Computed substitutions in a nanobody against a MarR-type domain

A lysine on a helix was the most distinctive feature of this site: its positive charge stood beside an aromatic ring and an acidic side chain of the binder. The target was the HTH marR-type domain-containing protein from Gammaproteobacteria, and the binder was a nanobody. MarR-family proteins are typically DNA-binding regulators of transcription. Every verdict on binding below came from a computed prediction of the interface, and the structures were modelled too; nothing was measured.

Target sequence: MKPSRSATGIILLQAKLAARMSRKISNHLSLHGVSLTEYLALHYIASAGQPEISRILLAENLEMSASGVTRLLAPMEKNNLVERTRNPRDARQSQVRLTGPGKQVYQEASVSFQDTANDMIGELPEETASALHAWFKQMLR

Starting nanobody sequence: QVQLQESGGGLVQAGGSLRLSCAVSGIILSSYSFYWYRQAPGKQRELVAIIFSDGVTGYADSAKGRFTISRDNTKNTVYLQMDNLKPEDTAVYYCNAVKGDDEYWGQGTQVTVSS

This is the structural model for those sequences.
């Protein structure tokens, strides 16, 4: 099959790959009671470099609107995966942190996510993996 | 630039202990979450332990009760204490640092547990 080198062709393949990954990953993540988007939220909260992350930064990481993040977090809070805290210096600003159960779910779901990713991607040569990583980082700037 | 260098692996008898170290440079240790992974020949890489940036830890079922992840911010080093080792713990162990979309890997250290 001839690969497309056009920008259009690359984006179409990426979109199809993303849909395939979402379907397979969601199947494995259901064992942990989280959607792919909920898992990504757990990931960005857990890896923020500090115990809490602002909802604004979380929205940026998830590529979602602020209202979208609010709707996402509501069921996660109800299920005791995350909790909101008020900024004592600005009562109108809220931050989000993982609960103890949220950290446990994230750790367990990360195993399932990694198993699925390994199954889908297989083994990449080091040169290819490095090039892809550099390309994605550049595109996400 | 960021470097993660694992050390402390080697050959050990079943029931023994090893302490792995991951020396870190180029980042502030307390800003990252750290993971230990292992990969046995012919098997997929698996998560063993995690330490979040706030110091809370988590473990895979295979590691609970035997392994302890910790860190020392003054030495810029993350540790994996492995006790009561079994032949099935034989693998290359990797240190992994994560903050948002940024991640870094070490080169790995071999642990071999003989019966």
């Amino acid at each position: 099959m001839k690969p497309s080198r056009s920008a259009t062709g690359i984006i179409l393949l990426q979109a199809k790959l993303a849909a395939r990954m979402s379907r397979k990953i969601s199947n494995h993540l259901s064992l942990h009671g989280v959607s792919l988007t909920e898992y990504l939220a757990l990931h960005y909260i857990a890896s923020a470099g500090q115990p809490e992350i602002s909802r604004i930064l979380l929205a940026e990481n998830l590529e979602m609107s602020a209202s979208g993040v609010t709707r996402l977090l509501a069921p996660m809070e109800k299920n005791n995966l995350v909790e909101r805290t008020r900024n004592p210096r600005d009562a109108r600003q809220s931050q989000v942190r993982l609960t103890g159960p949220g950290k446990q779910v994230y750790q367990e779901a990360s195993v399932s996510f990694q198993d699925t990713a390994n199954d889908m991607i297989g083994e990449l040569p080091e040169e290819t993996a490095s090039a892809l990583h550099a390309w994605f980082k550049q595109m996400l700037r | 630039q960021v470097q993660l260098q694992e050390s402390g692996g080697g050959l050990v008898q079943a029931g023994g202990s090893l302490r792995l170290s991951c020396a870190v440079s180029g980042i502030i240790l307390s800003s990252y979450s750290f993971y230990w992974y292992r990969q046995a020949p012919g098997k997929q890489r698996e998560l063993v332990a995690i330490i979040f940036s706030d110091g809370v830890t988590g473990y895979a079922d295979s590691a609970k009760g035997r392994f302890t992840i910790s860190r020392d911010n003054t030495k810029n080093t993350v540790y994996l204490q492995m006790d009561n080792l079994k032949p099935e713990d034989t693998a290359v162990y990797y240190c992994n640092a994560v903050k948002g979309d940024d991640e870094y890997w070490g080169q790995g250290t071999q642990v071999t547990v003989s019966s």

Residues were numbered sequentially along each chain as shown, not by an antibody scheme. The lysine was target K103. In the starting model, binder F52 in CDR2 packed against it and against target A46 and Y106, while binder D54 formed a salt bridge with it. Nearby, CDR2 also met the target loop containing G49, Q50 and P51. Binder Y35 hydrogen-bonded to target Y106, and the framework residues Y37 and Q44 packed on target Q114 and N118. In CDR3, the backbone of G100 hydrogen-bonded to target H43 and S47, D101 hydrogen-bonded to target Y44, and D102 formed a salt bridge with target K137. Each mutant below was compared with the current lead, the best design up to that point.

1. The first mutant carried S53T, in CDR2 beside the target loop. It was predicted to bind more tightly than the starting design and became the current lead. S53 had packed on target G49, and T53 did the same, so the listed contacts did not separate the two. The likely benefit was threonine's extra methyl group, which added a little nonpolar surface while keeping the hydroxyl.

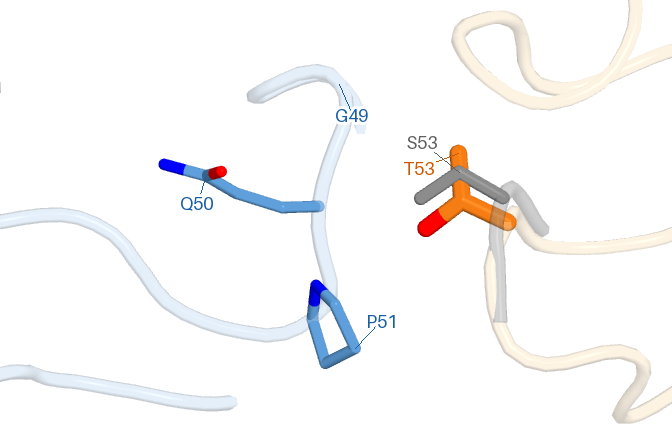
S53T, with the old side chain in gray, the new one in orange and target residues G49, Q50 and P51 in blue. Dashes in these pictures mark polar contacts in a single prediction; the text follows the consensus of the predictions, so the two can differ.

2. The next mutant replaced the central CDR2 aromatic with an acid, F52E. Computed binding went down sharply, and the current lead was retained. F52 had packed on target A46, K103 and Y106. The model gave no reliable placement for the mutant, so no new contacts could be read from it. A plausible reason was that a charged, non-aromatic side chain could not replace the ring's packing on A46 and Y106, even with a lysine nearby.

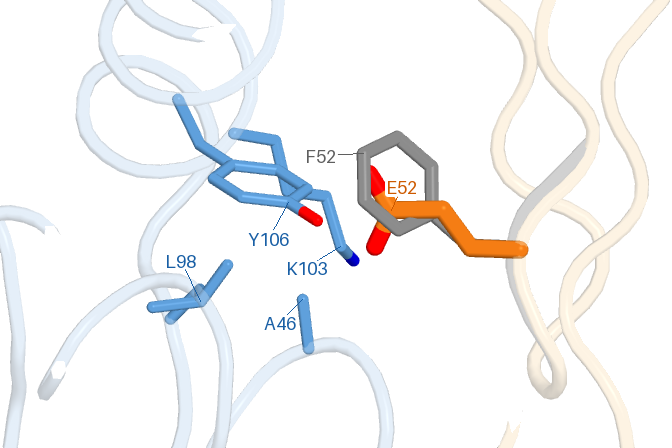
F52E, with the variant laid onto the earlier design's pose, near target residues A46, L98, K103 and Y106.

3. F52W kept an aromatic at the same position but made it larger. This mutant ranked lower than the current lead, which stayed in place. W52 packed on target A46, K103 and Y106, exactly the residues F52 had touched. The contacts therefore did not explain the loss; the greater bulk of tryptophan may have fitted less well in the same space.

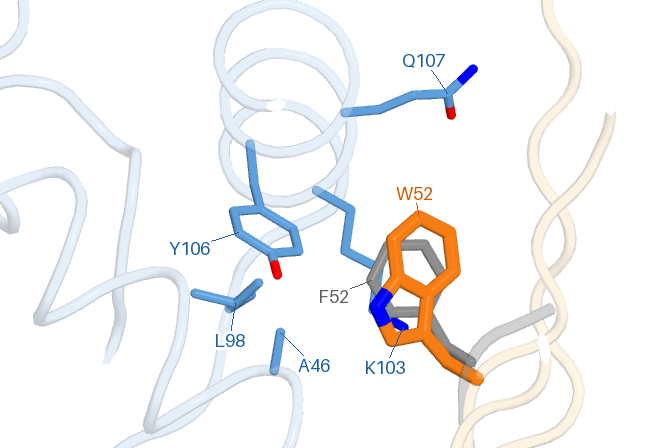
F52W beside target residues A46, L98, K103, Y106 and Q107.

4. In CDR3, V98L lengthened an aliphatic side chain near the target helix. Predicted affinity decreased, and the substitution was not carried forward. V98 had made only marginal contact with target H43 and S47, whereas L98 packed on both. More contact thus came with a poorer prediction, and nothing in the listed contacts accounted for it.

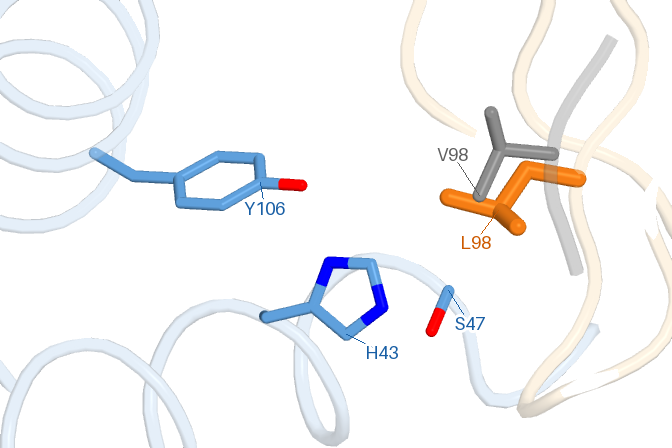
V98L near target residues H43, S47 and Y106.

5. I50Y exchanged a compact aliphatic residue in CDR2 for a large aromatic one. The mutant was predicted to bind far more weakly, and the current lead was unchanged. I50 had packed on target Q107. With Y50 the model did not settle on a trustworthy arrangement, so its contacts could not be compared. The added size was a possible cause, since the side chain already lay against the target.

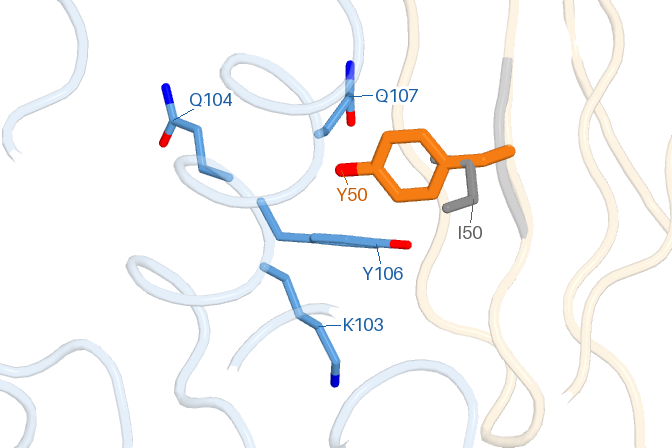
I50Y, with the variant laid onto the earlier design's pose, near target residues K103, Q104, Y106 and Q107.

6. V56D placed an acid in CDR2 where a small hydrophobic residue had been. The substitution was predicted to boost binding, and the mutant became the current lead. V56 had packed on target K103. D56 kept that packing and added a salt bridge with the same lysine. Elsewhere, the side chain of T53 gained a hydrogen bond to the backbone of target Q50. The simplest inference was charge: aspartate's negative group suited the positive lysine better than valine, which could offer only nonpolar contact.

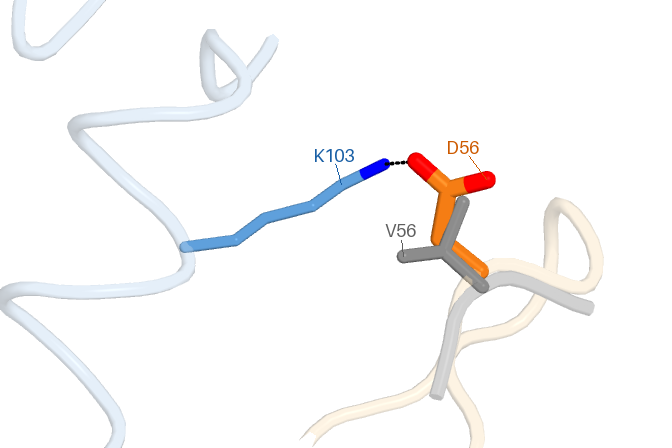
V56D beside target residue K103.

7. S33V removed a hydroxyl from CDR1 and left a branched hydrophobic side chain in its place. Its predicted affinity was higher than that of the current lead, which it replaced. The change was not a simple gain in contacts. The side chain of S33 had hydrogen-bonded to the backbone of target A46; V33 lost that bond and packed on target S47 instead. Binder S31 now packed on target G49, while T53 gave up its packing on G49 and its hydrogen bond to Q50. Valine's larger nonpolar surface may have outweighed the lost polar contact, though the shifts around it left the cause uncertain.

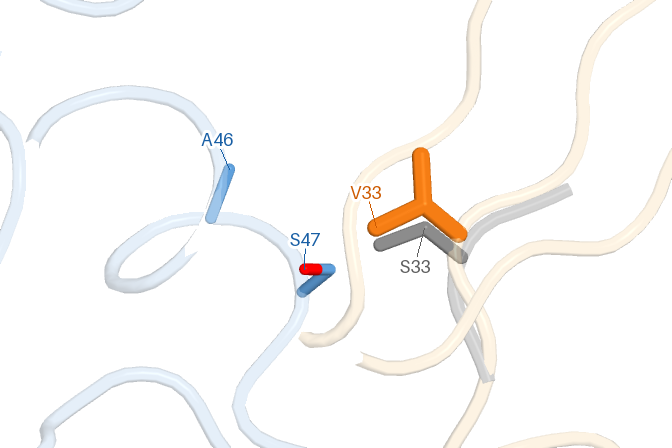
S33V near target residues A46 and S47.

8. D54Q, in CDR2, took away a negative charge but kept a polar side chain. The mutant ranked lower, and the current lead stood. In that lead, D54 packed on target P51 and formed salt bridges with target R97 and K103. Q54 still packed on P51, but both salt bridges were gone. Packing by S31 on target G49 and by T53 on target Q50 also disappeared. Glutamine is neutral, so it could not replace the charge pairing with the arginine and lysine, which probably contributed to the loss.

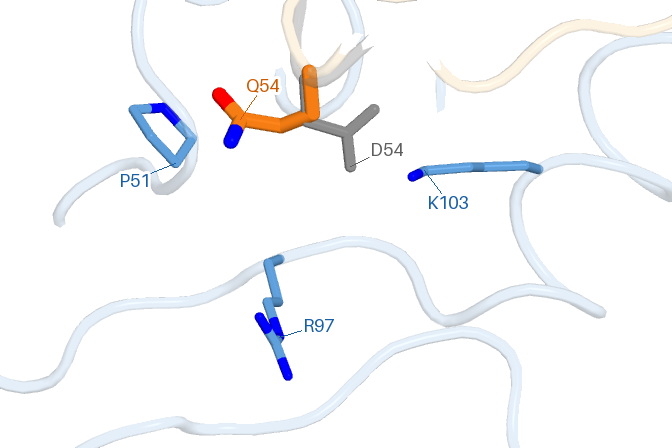
D54Q near target residues P51, R97 and K103.

9. D56R reversed the charge at the position altered earlier by V56D. Computed binding fell by a large margin, and D56 was kept. In the current lead, D56 both packed on target K103 and formed a salt bridge with it. R56 still packed there, but now set one positive charge close to another. Repulsion between like charges was the likely reason, since contact with the lysine had survived.

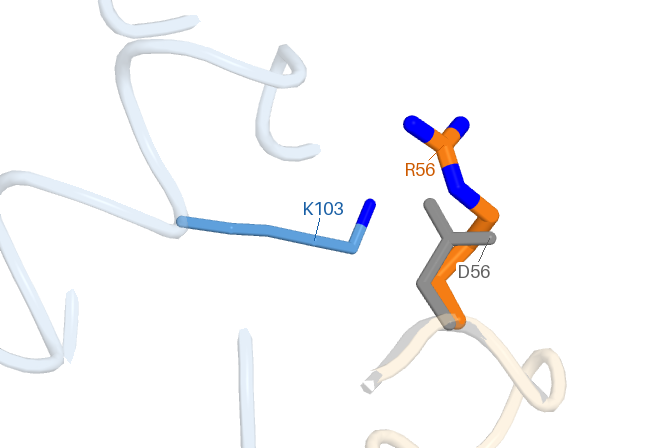
D56R beside target residue K103.

10. S30N enlarged a polar CDR1 side chain at the margin of the interface. The prediction was essentially level with the current lead, which was retained. Both S30 and N30 came only just within reach of target G49. With so little contact before or after, a negligible effect was unsurprising.

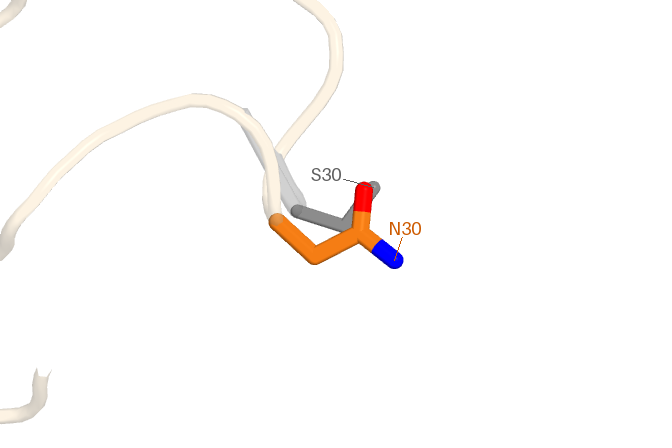
S30N in CDR1, with no target residue close enough to be drawn.

11. One position further along CDR1, S31T added a methyl group. Predicted affinity was about the same, and the current lead was not replaced. S31 had packed on target G49, and T31 did likewise. Glycine has no side chain, so it offered the larger residue little extra to hold.

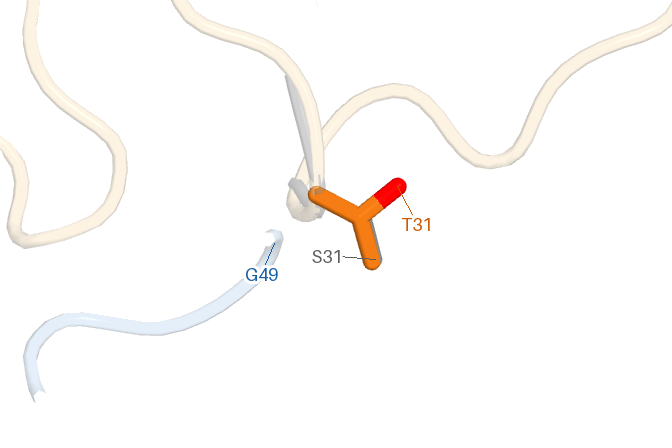
S31T beside target residue G49.

12. D54K put a positive charge where the current lead had a negative one. The mutant was predicted to bind far more weakly, and D54 remained. Like glutamine before it, K54 kept the packing on target P51 but lost the salt bridges with target R97 and K103. Packing by T53 on target Q50 was lost as well. Lysine not only lacked the needed negative charge but also brought a positive one towards two basic residues, which fitted a larger predicted loss than the one seen with neutral glutamine.

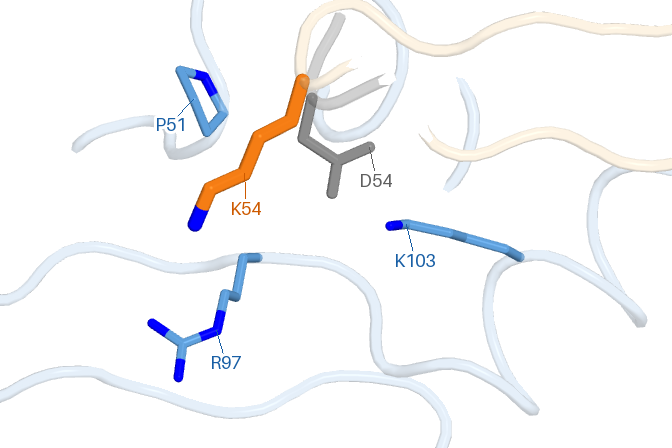
D54K near target residues P51, R97 and K103.

13. S31E returned to CDR1 with a longer, negatively charged side chain. It ranked level with the current lead and was not adopted. E31 packed on target G49, as S31 had, and formed no salt bridge. Without a charged partner in contact, the new acid had no evident way to improve the prediction.

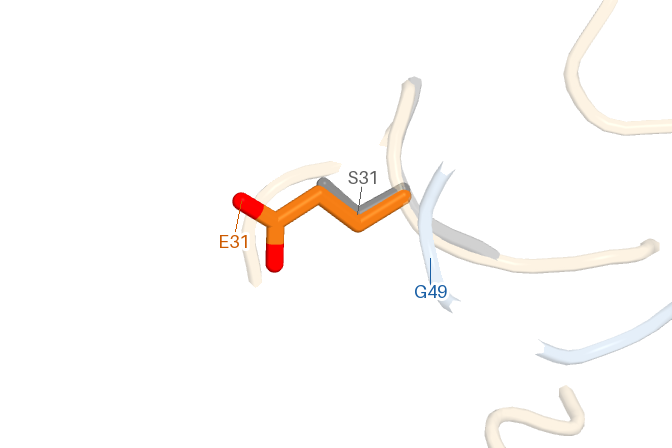
S31E beside target residue G49.

14. Y59P replaced a large aromatic at the end of CDR2 with a compact, rigid residue. Predicted binding was practically unchanged, and the current lead kept Y59. The backbone at this position hydrogen-bonded to target Q107 both before and after the substitution. P59 also packed on target Q104. The preserved backbone bond was consistent with the flat result, and the added packing brought no visible benefit.

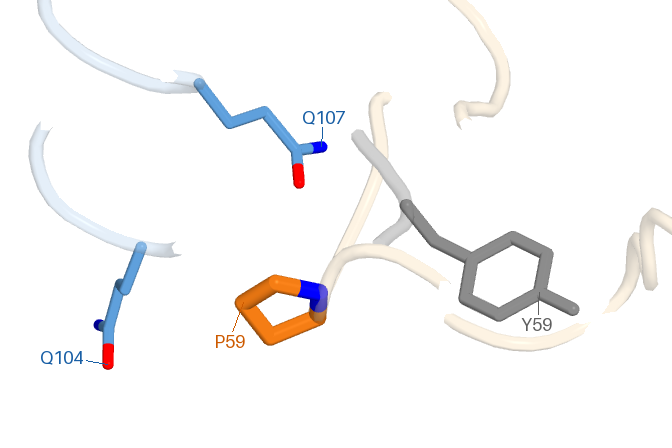
Y59P, with the old binder laid onto the new pose, near target residues Q104 and Q107.

15. G100Y gave a bare CDR3 position a large aromatic side chain. The mutant showed no meaningful change in predicted affinity, so G100 stayed. The backbone hydrogen bonds to target H43 and S47 persisted. Y100 also packed on target Y44, S47, A48, I53 and N61, and its side chain hydrogen-bonded to the backbone of A48. T53 regained packing on target G49. Why so many new contacts yielded no predicted gain was not clear from the model.

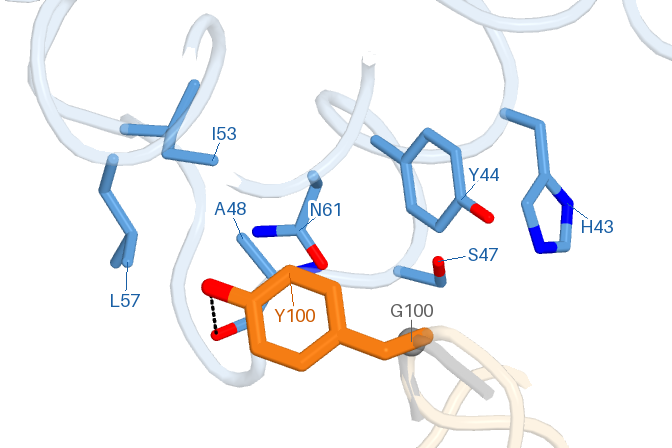
G100Y among target residues H43, Y44, S47, A48, I53, L57 and N61.

16. F52D tried a shorter acid at the central aromatic position. It was predicted to diminish binding severely, and F52 was retained. D52 formed a salt bridge with target K103, but the packing of F52 on target A46, K103 and Y106 was gone. Binder Y37 also lost its packing on target Q114, and D54 lost its salt bridge with target R97, while T53 gained packing on target G49. The new charge pair apparently did not make up for the missing aromatic surface.

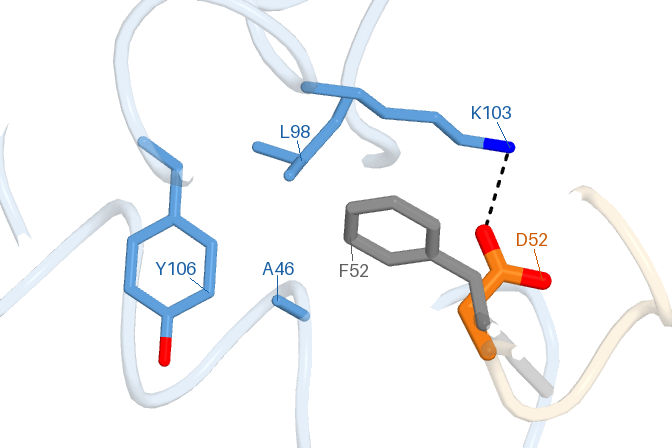
F52D near target residues A46, L98, K103 and Y106.

The best design overall was therefore the starting nanobody with S53T, V56D and S33V. Its predicted affinity was much higher than that of the starting design, and its interface was modelled with confidence.

Final nanobody sequence: QVQLQESGGGLVQAGGSLRLSCAVSGIILSSYVFYWYRQAPGKQRELVAIIFTDGDTGYADSAKGRFTISRDNTKNTVYLQMDNLKPEDTAVYYCNAVKGDDEYWGQGTQVTVSS

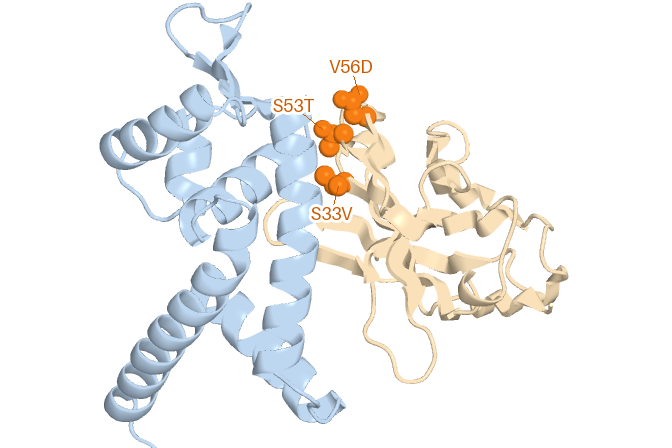
The whole final complex, with the target in pale blue, the binder in pale orange and the side chains that differ from the start as orange spheres.

The predictions favored a binder that met target K103 with an aromatic ring and negative charge together. Position 52 needed phenylalanine: tryptophan ranked lower despite the same contacts, and both acids ranked far lower. Positions 54 and 56 favored aspartate, which paired with K103 and, from position 54, with R97 as well. Positive side chains at either position were best avoided, and neutral ones ranked lower than aspartate at both.

Around this center, size and polarity mattered. Position 50 favored isoleucine over tyrosine, and position 98 favored valine over leucine, even though leucine made more contact. Position 33 favored valine over serine, although neighboring contacts shifted at the same time. Threonine was preferred to serine at position 53, where it faced the G49–Q50 loop.

Other positions were more tolerant. Substitutions at 30 and 31 changed little, as did proline at 59 and tyrosine at 100, where the backbone hydrogen bonds to Q107 and to H43 and S47 were kept. Those backbone bonds looked worth preserving, though no mutant tested their loss. The wider lesson was that extra contacts alone did not assure a better prediction; on this basic patch, the charge and shape of the side chain were the more useful guides.